Designing a minibinder against a Hymenobacter ABC system protein

A phenylalanine stands out on one helix of the target, with binder side chains gathered around its ring. That target is the middle component of a three component ABC system from Hymenobacter, and the 89-residue binder meets it mainly through its first and third helices.

Target sequence: MAQPNDKYLFNNTAIGLVGILSTLQKSNGIDIANFLLISPLLLHAETLKFLRTPNVRIRSIEEFLVKSPKTFINFPDRYESLLSMSFNCLTIAIEAGYLILNNNFVYPTEKLLKYKFHSKLGLRANELTKAAAKLAHLLAANSNTLYLNLRINL

Starting binder: MSKKEKEKAKQIKKLTKRNFDVILKQIDDLEKDGDFDDEEKKKIKKARKRIKRLKKEDDDEEVDSVSTSIDRFKSYVSDIMEILFDILL

Folding the sequences together gives this model.
């Protein structure tokens, strides 16, 4: 991994921002608690492989645990290790006008809704965009219900 | 409240503390490794103090319900974002 040496709370990658923005683009808003789950779910190779499988649908966190238990191996560690990146990506996205934070929800702006993720982003970004749509529906759920049913200690 | 629900509420409170601790460490690392002028250093110091105050407020709150714990978690994460935004701008 590259060693960024800058003076900001930025330890971002372009791929992290693509994952977050493509997920929010497919949603009507995601509460901040569920927003923090985007990166540890989406930036995990086994999870991405599962989500881009044809005909895969994930309607609840319980279904996700059953259908893709590998997604949740070491999930607390992945959550913690990507937490700083999630905060940094949100800061960048708000400053760039792609997202807003209001009443504990993260919403896409018109700028993001009009944005087109081109094929020139590479294969990894295209995979993230396809998986993001499936994840957006799950993470739009009420966070009280989602977290109550998450059987893993974060 | 059932034993299962009480345990989950405690887990959410620990998650809130984890978020505070990760961000406090990130701020410490930033201040140590960054090349900041005096004005920027003041902003970082103020942000650290604000985050520590929020963490103490959370420490003083009792565990009531899963719903209350999640609502507090969301509110504190949003507060962290506002503080970080003030550092960057």
């Amino acid at each position: 991994m590259a060693q960024p040496n800058d003076k900001y709370l930025f330890n971002n990658t372009a791929i992290g921002l693509v994952g977050i923005l493509s997920t929010l683009q497919k949603s009507n808003g995601i509460d901040i608690a569920n927003f923090l789950l985007i990166s540890p779910l989406l930036l995990h190779a086994e999870t991405l492989k599962f989500l881009r499988t044809p005909n895969v649908r994930i309607r609840s966190i319980e279904e996700f645990l059953v259908k893709s238990p590998k997604t949740f191996i070491n999930f607390p560690d992945r959550y913690e290790s990507l937490l700083s990146m999630s905060f940094n990506c949100l800061t960048i996205a708000i400053e760039a006008g792609y997202l807003i934070l209001n009443n504990n929800f993260v919403y896409p702006t018109e700028k993001l809704l009009k944005y087109k993720f081109h094929s020139k982003l590479g294969l990894r970004a295209n995979e993230l965009t396809k998986a993001a749509a499936k994840l957006a529906h799950l993470l739009a759920a009420n966070s009280n219900t989602l977290y109550l049913n998450l059987r893993i200690n974060l | 409240m059932s034993k299962k629900e009480k345990e989950k509420a405690k887990q959410i409170k620990k998650l809130t503390k984890r978020n505070f601790d990760v961000i406090l460490k990130q701020i410490d690392d930033l201040e140590k490794d960054g090349d900041f002028d005096d004005e920027e250093k003041k902003k970082i110091k103020k942000a650290r103090k604000r985050i520590k105050r929020l963490k103490k407020e959370d420490d003083d709150e009792e565990v009531d319900s899963v719903s209350t714990s999640i609502d507090r978690f969301k509110s504190y994460v949003s507060d962290i974002m506002e503080i970080l935004f003030d550092i960057l701008l």

Every structure and binding effect here is a computed estimate, and none has been measured. Each round mutates the working design, the best binder so far, and is judged against it.

Problem: Is V22K bad news for predicted binding?

Solution: Yes, it suffers badly. V22, in the binder's first helix, rests against target L83, and with lysine no reliable complex emerges. A long, charged side chain probably suits this hydrophobic contact poorly.

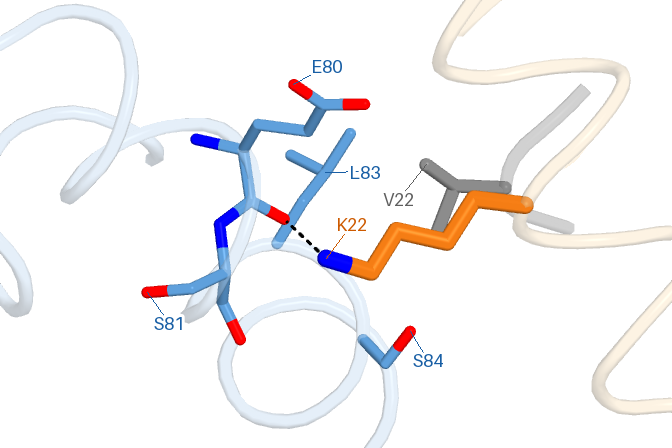
V22K near target E80, L83 and S84, with the old side chain gray, the new one orange and target residues blue. Dashes in these pictures mark polar contacts in a single prediction; the description keeps to bonds found in a majority of the models.

Problem: How does K8E change binding?

Solution: It erodes predicted binding. K8, early in the first helix, hydrogen bonds to the backbone of target Y147 and L150. Glutamate still touches target L148 but cannot donate those bonds, a plausible cost that outweighs moving binder K4 away from the like-charged target R151.

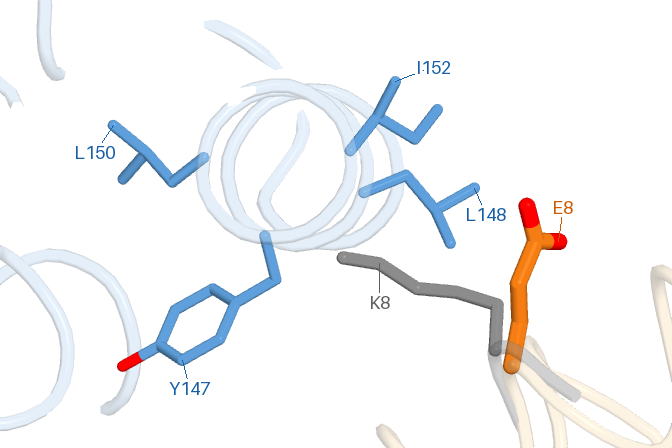
K8E beside target Y147, L148 and L150.

Problem: Does the I23M variant gain or lose affinity?

Solution: It loses a great deal of predicted affinity. I23, in the first helix, leans on that prominent phenylalanine, target F87. Methionine leaves the docking uncertain, which suggests that a compact, branched shape matters here beyond hydrophobicity alone.

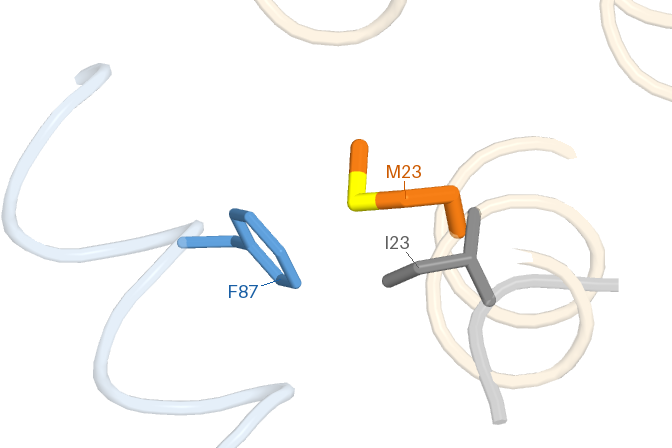
I23M beside target F87.

Problem: Is K8I an improvement?

Solution: No, it is a large predicted regression, with no dependable binding arrangement. Like glutamate, isoleucine removes lysine's positive charge and hydrogen bond donor. The contacts do not explain why it fares worse still.

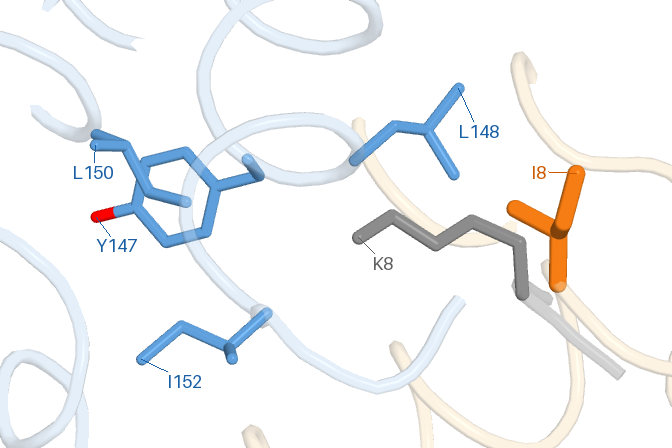
K8I beside target Y147, L148 and L150.

Problem: Does F73V+S75P reduce affinity?

Solution: Yes, predicted affinity falls sharply, and the binder cannot be placed with confidence. In the third helix, F73 lies against target A33 and Y147, while S75 grazes target N104. Valine removes bulk and proline tends to disrupt helices, so either could be responsible.

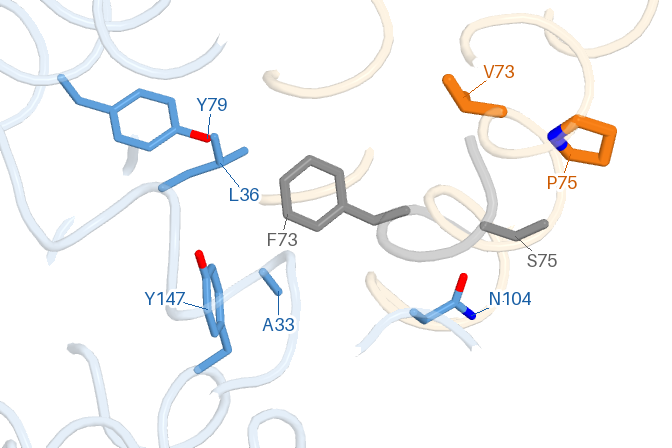
F73V+S75P laid onto the earlier design's pose, near target A33, N104 and Y147.

Problem: Is S75N+S78T bad news for binding?

Solution: No, good news: predicted binding rises. On the third helix, N75 forms a hydrogen bond to target N104, which serine hardly reached. T78 keeps the bond S78 made to N104 and adds packing against target L101, while binder I70 slips off target Y147. Both changes plausibly suit this partly polar patch, though their contributions cannot be separated. The pair enters the working design.

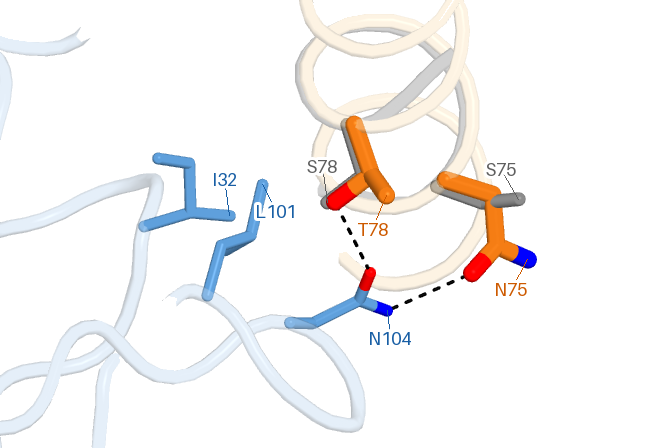
S75N+S78T beside target L101 and N104.

Problem: What does M81Y do to binding?

Solution: It weakens predicted binding. M81, in the third helix, nestles among target F87, L90, T91 and L101. Tyrosine also reaches target I94, but the binder shifts, losing the backbone bonds from its K8 and the contact between its Q11 and target N153. The rigid ring probably fits less comfortably than flexible methionine.

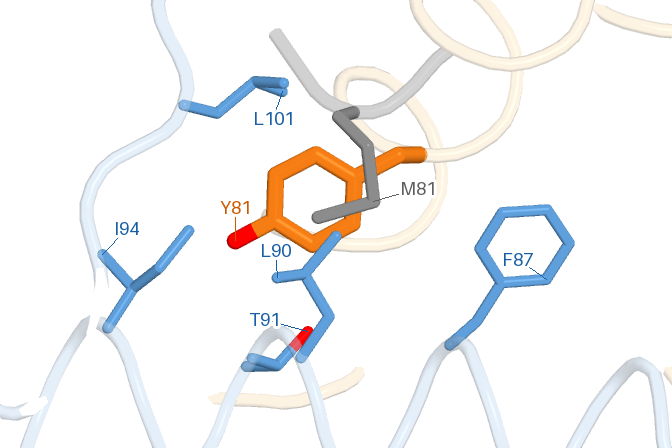
M81Y among target F87, L90, T91, I94 and L101.

Problem: Does the L15R variant gain or lose affinity?

Solution: It loses predicted affinity heavily. L15, in the first helix, sits against target Y79 and L154, and arginine yields no trustworthy complex. Placing a charge among these largely nonpolar side chains is the likely difficulty.

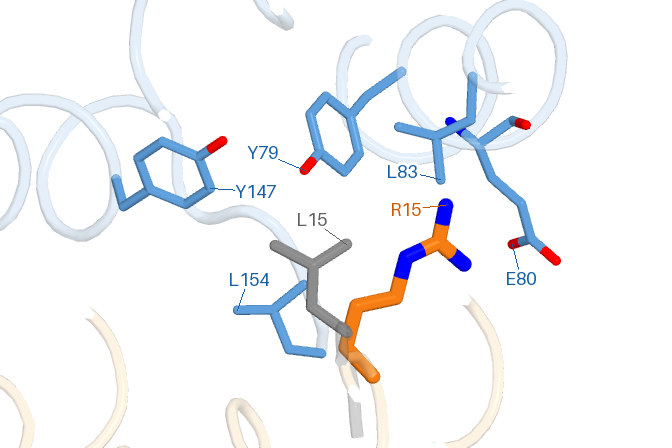
L15R near target Y79, Y147 and L154.

Problem: Does L89T improve binding?

Solution: Yes, it is a predicted improvement, and it is kept. At the binder's last position, leucine and threonine alike only brush target E95, though binder I70 regains target Y147. A small polar residue may suit this end beside a glutamate, but the local contacts explain little.

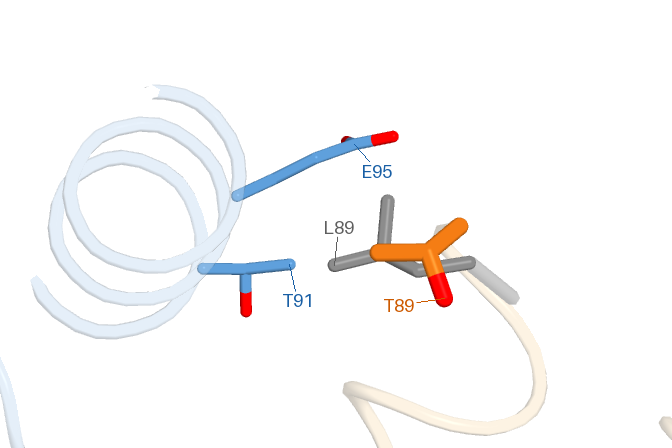
L89T near target T91 and E95.

Problem: Does I70M reduce affinity?

Solution: Yes, in the prediction it does. Methionine keeps this third-helix position's contacts with target S143, N144 and Y147. However, binder K8 loses its backbone bonds, and binder L15 replaces I12 against target Y147. The longer side chain may unsettle the neighboring packing.

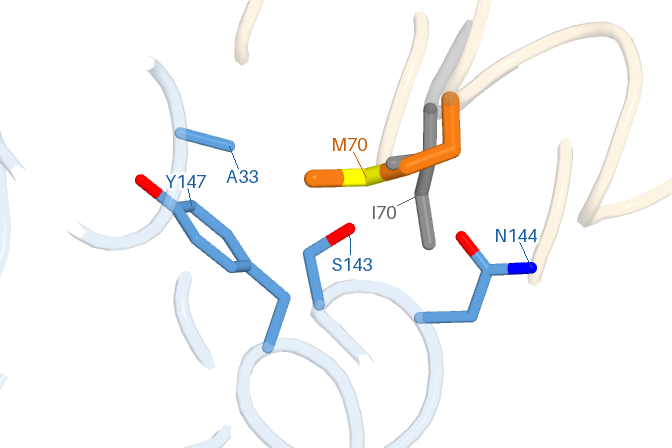
I70M beside target S143, N144 and Y147.

Problem: Is V77L bad news for binding?

Solution: No, predicted binding rises, and L77 stays. Valine in the third helix touches target I32, L36 and F87; leucine trades F87 for A33, perhaps filling the space better. Binder I12 moves from target Y147 to L148, while binder L15 and N19 gain packing on target Y147 and Y79, respectively. The backbone bonds from binder K8 disappear, so they are evidently dispensable in this arrangement.

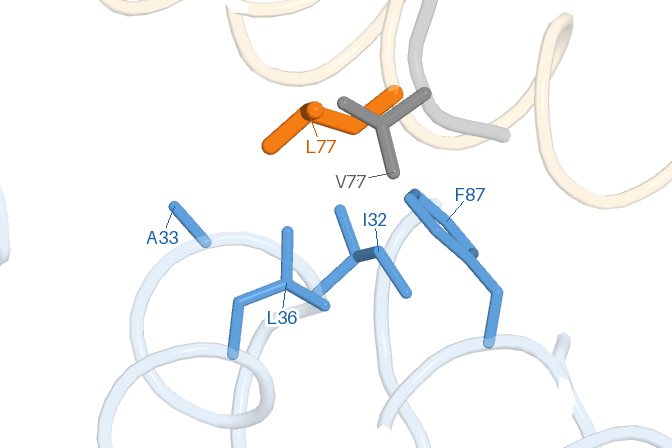
V77L among target I32, A33, L36 and F87.

Problem: How does V66I+L88Y change binding?

Solution: It leaves predicted binding about as is. At opposite ends of the third helix, I66 presses more firmly on target L148, and Y88 keeps leucine's contact with target T91. Binder Q26 gains a hydrogen bond to target N88, but binder I12, N19 and I23 lose some packing. These effects may cancel, and the pair is not adopted.

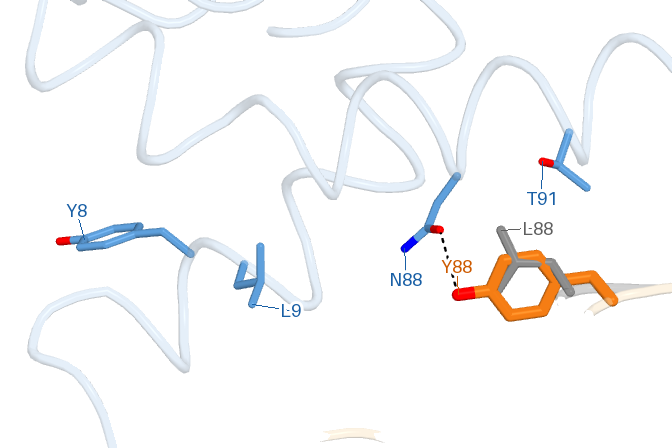
L88Y near target Y8, L9, N88 and T91.

Problem: Does the Q26Y variant gain or lose affinity?

Solution: It gains predicted affinity and becomes the working design. Glutamine in the first helix rests on target S84. Tyrosine keeps that contact and hydrogen bonds to target N88, so a ring with a polar tip seems well matched here. Meanwhile, target S143 exchanges a hydrogen bond from binder K74 for packing with binder I70.

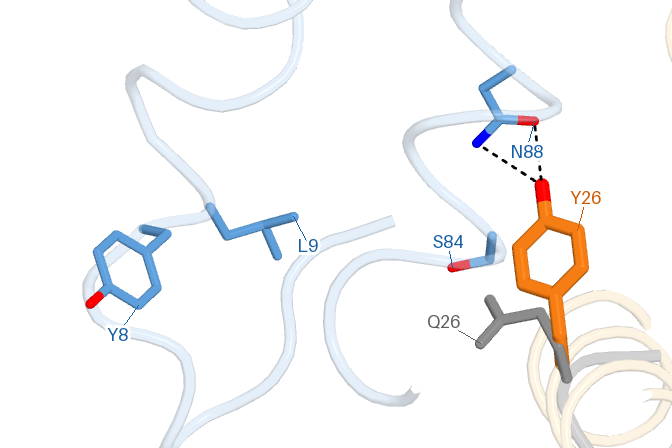
Q26Y beside target S84 and N88.

Problem: Is K14R+L77E an improvement?

Solution: No, predicted binding is neither clearly better nor worse, so the working design stands. K14 in the first helix has no stable partner, and arginine merely skims target N153. E77 keeps target I32 and L36 and trades A33 for F87. Tolerance of a charge there is surprising. Binder K8 regains a backbone bond to target L150, which might compensate, but neither mutation is tested alone.

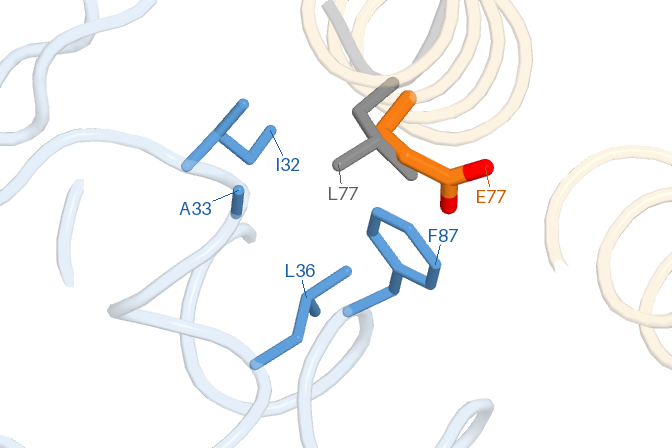
L77E among target I32, A33, L36 and F87.

Problem: Does I70T reduce affinity?

Solution: No, predicted affinity is roughly unchanged, and isoleucine stays. Threonine keeps target N144 but lets go of S143, which again hydrogen bonds to binder K74. Given the methionine result, a short, branched shape may matter more here than hydrophobicity.

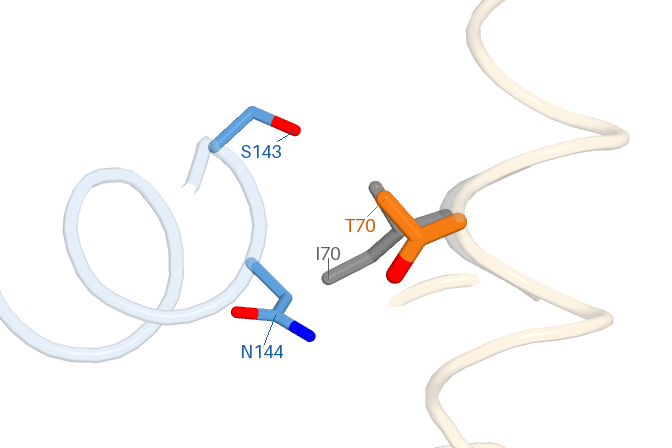
I70T beside target S143 and N144.

Problem: Is L15M bad news for binding?

Solution: No, the prediction is about neutral, and leucine remains. Both side chains lie against target Y147, although binder I70 loses target S143. Unlike arginine, methionine preserves the nonpolar character this position appears to need.

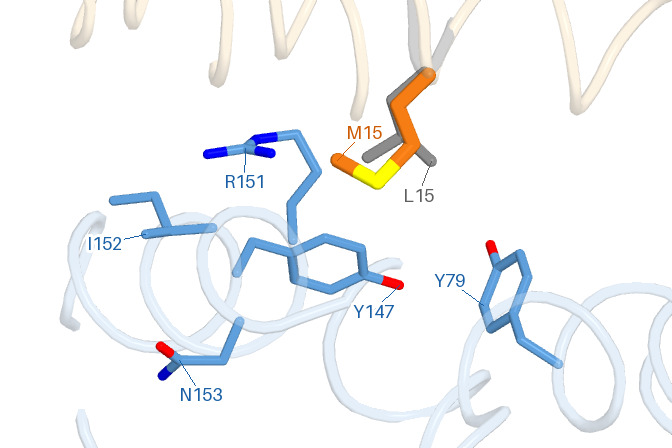
L15M near target Y79 and Y147.

Problem: What does D29E do to binding?

Solution: It leaves predicted binding essentially as is, and is not kept. Neither acid makes a lasting target contact from this spot in the first helix, so the extra length presumably has nothing to act on.

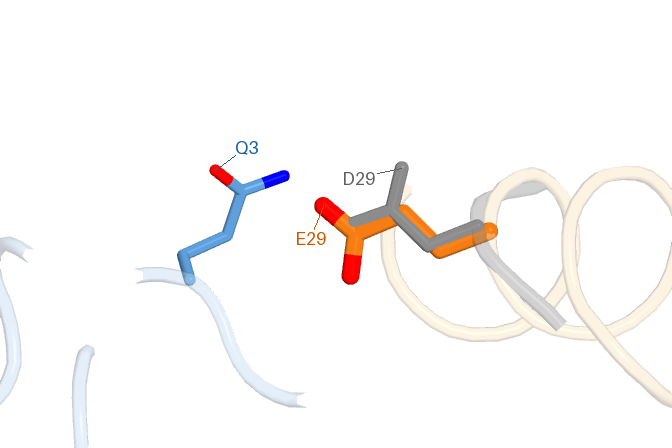
D29E with target Q3.

Problem: Does the F73L variant gain or lose affinity?

Solution: Neither; predicted affinity is approximately conserved, and phenylalanine stays. Leucine gives up target A33 but holds Y147, while binder L15 takes over from N19 in packing against target Y79. An aromatic ring therefore seems optional, though this does not settle whether valine or proline caused the earlier loss.

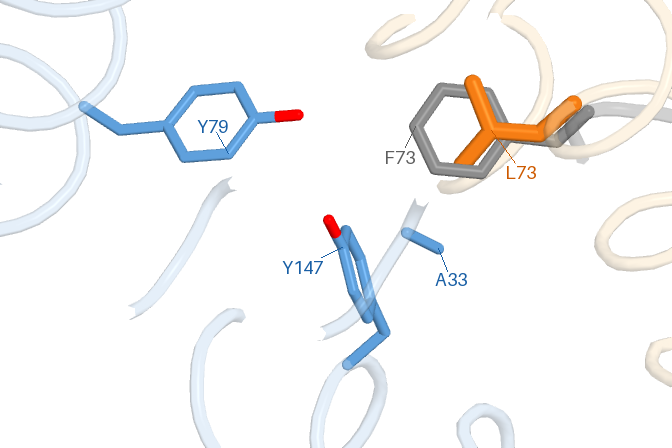
F73L near target A33, Y79 and Y147.

The best design overall carries Q26Y+S75N+V77L+S78T+L89T. It has a confidently modelled interface and is predicted to bind far better than the starting binder.

Final binder: MSKKEKEKAKQIKKLTKRNFDVILKYIDDLEKDGDFDDEEKKKIKKARKRIKRLKKEDDDEEVDSVSTSIDRFKNYLTDIMEILFDILT

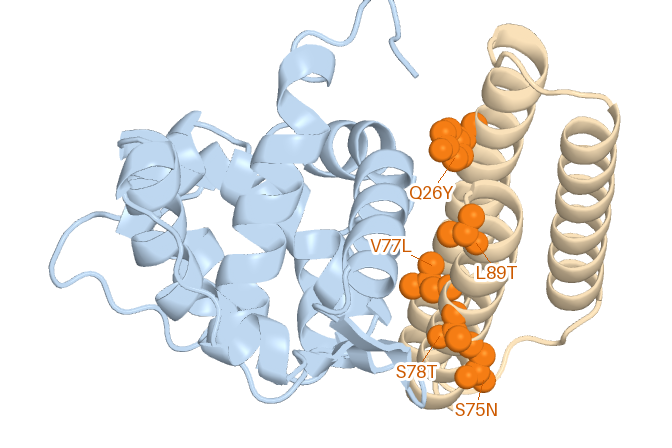
The final complex, with the target pale blue, the binder pale orange and side chains that differ from the start as orange spheres.

What does this target want from a binder? The predictions favor a hydrophobic core around target L83 and F87, supplied by binder V22, I23, I80, M81 and L84, with F85 and L88 covering target T91. Shape counts: isoleucine is preferred to methionine at 23, and methionine to tyrosine at 81. Leucine is preferred to valine at 77, facing target I32, A33 and L36. Near target Y147, they favor leucine or methionine at binder position 15, phenylalanine or leucine at 73, and a short, branched residue at 70.

Around that core, the predictions favor polar partners: binder Y26 for target N88, the N75 and T78 pair for target N104, and threonine at the binder's end. Binder R18 and K74 form salt bridges with target E80 and D31, though neither is varied, and lysine is the best residue tried at binder position 8.

The changes to avoid, on these predictions, are positive charge at 15 or 22, glutamate or isoleucine at 8, methionine at 23 or 70, tyrosine at 81, and valine at 73 combined with proline at 75.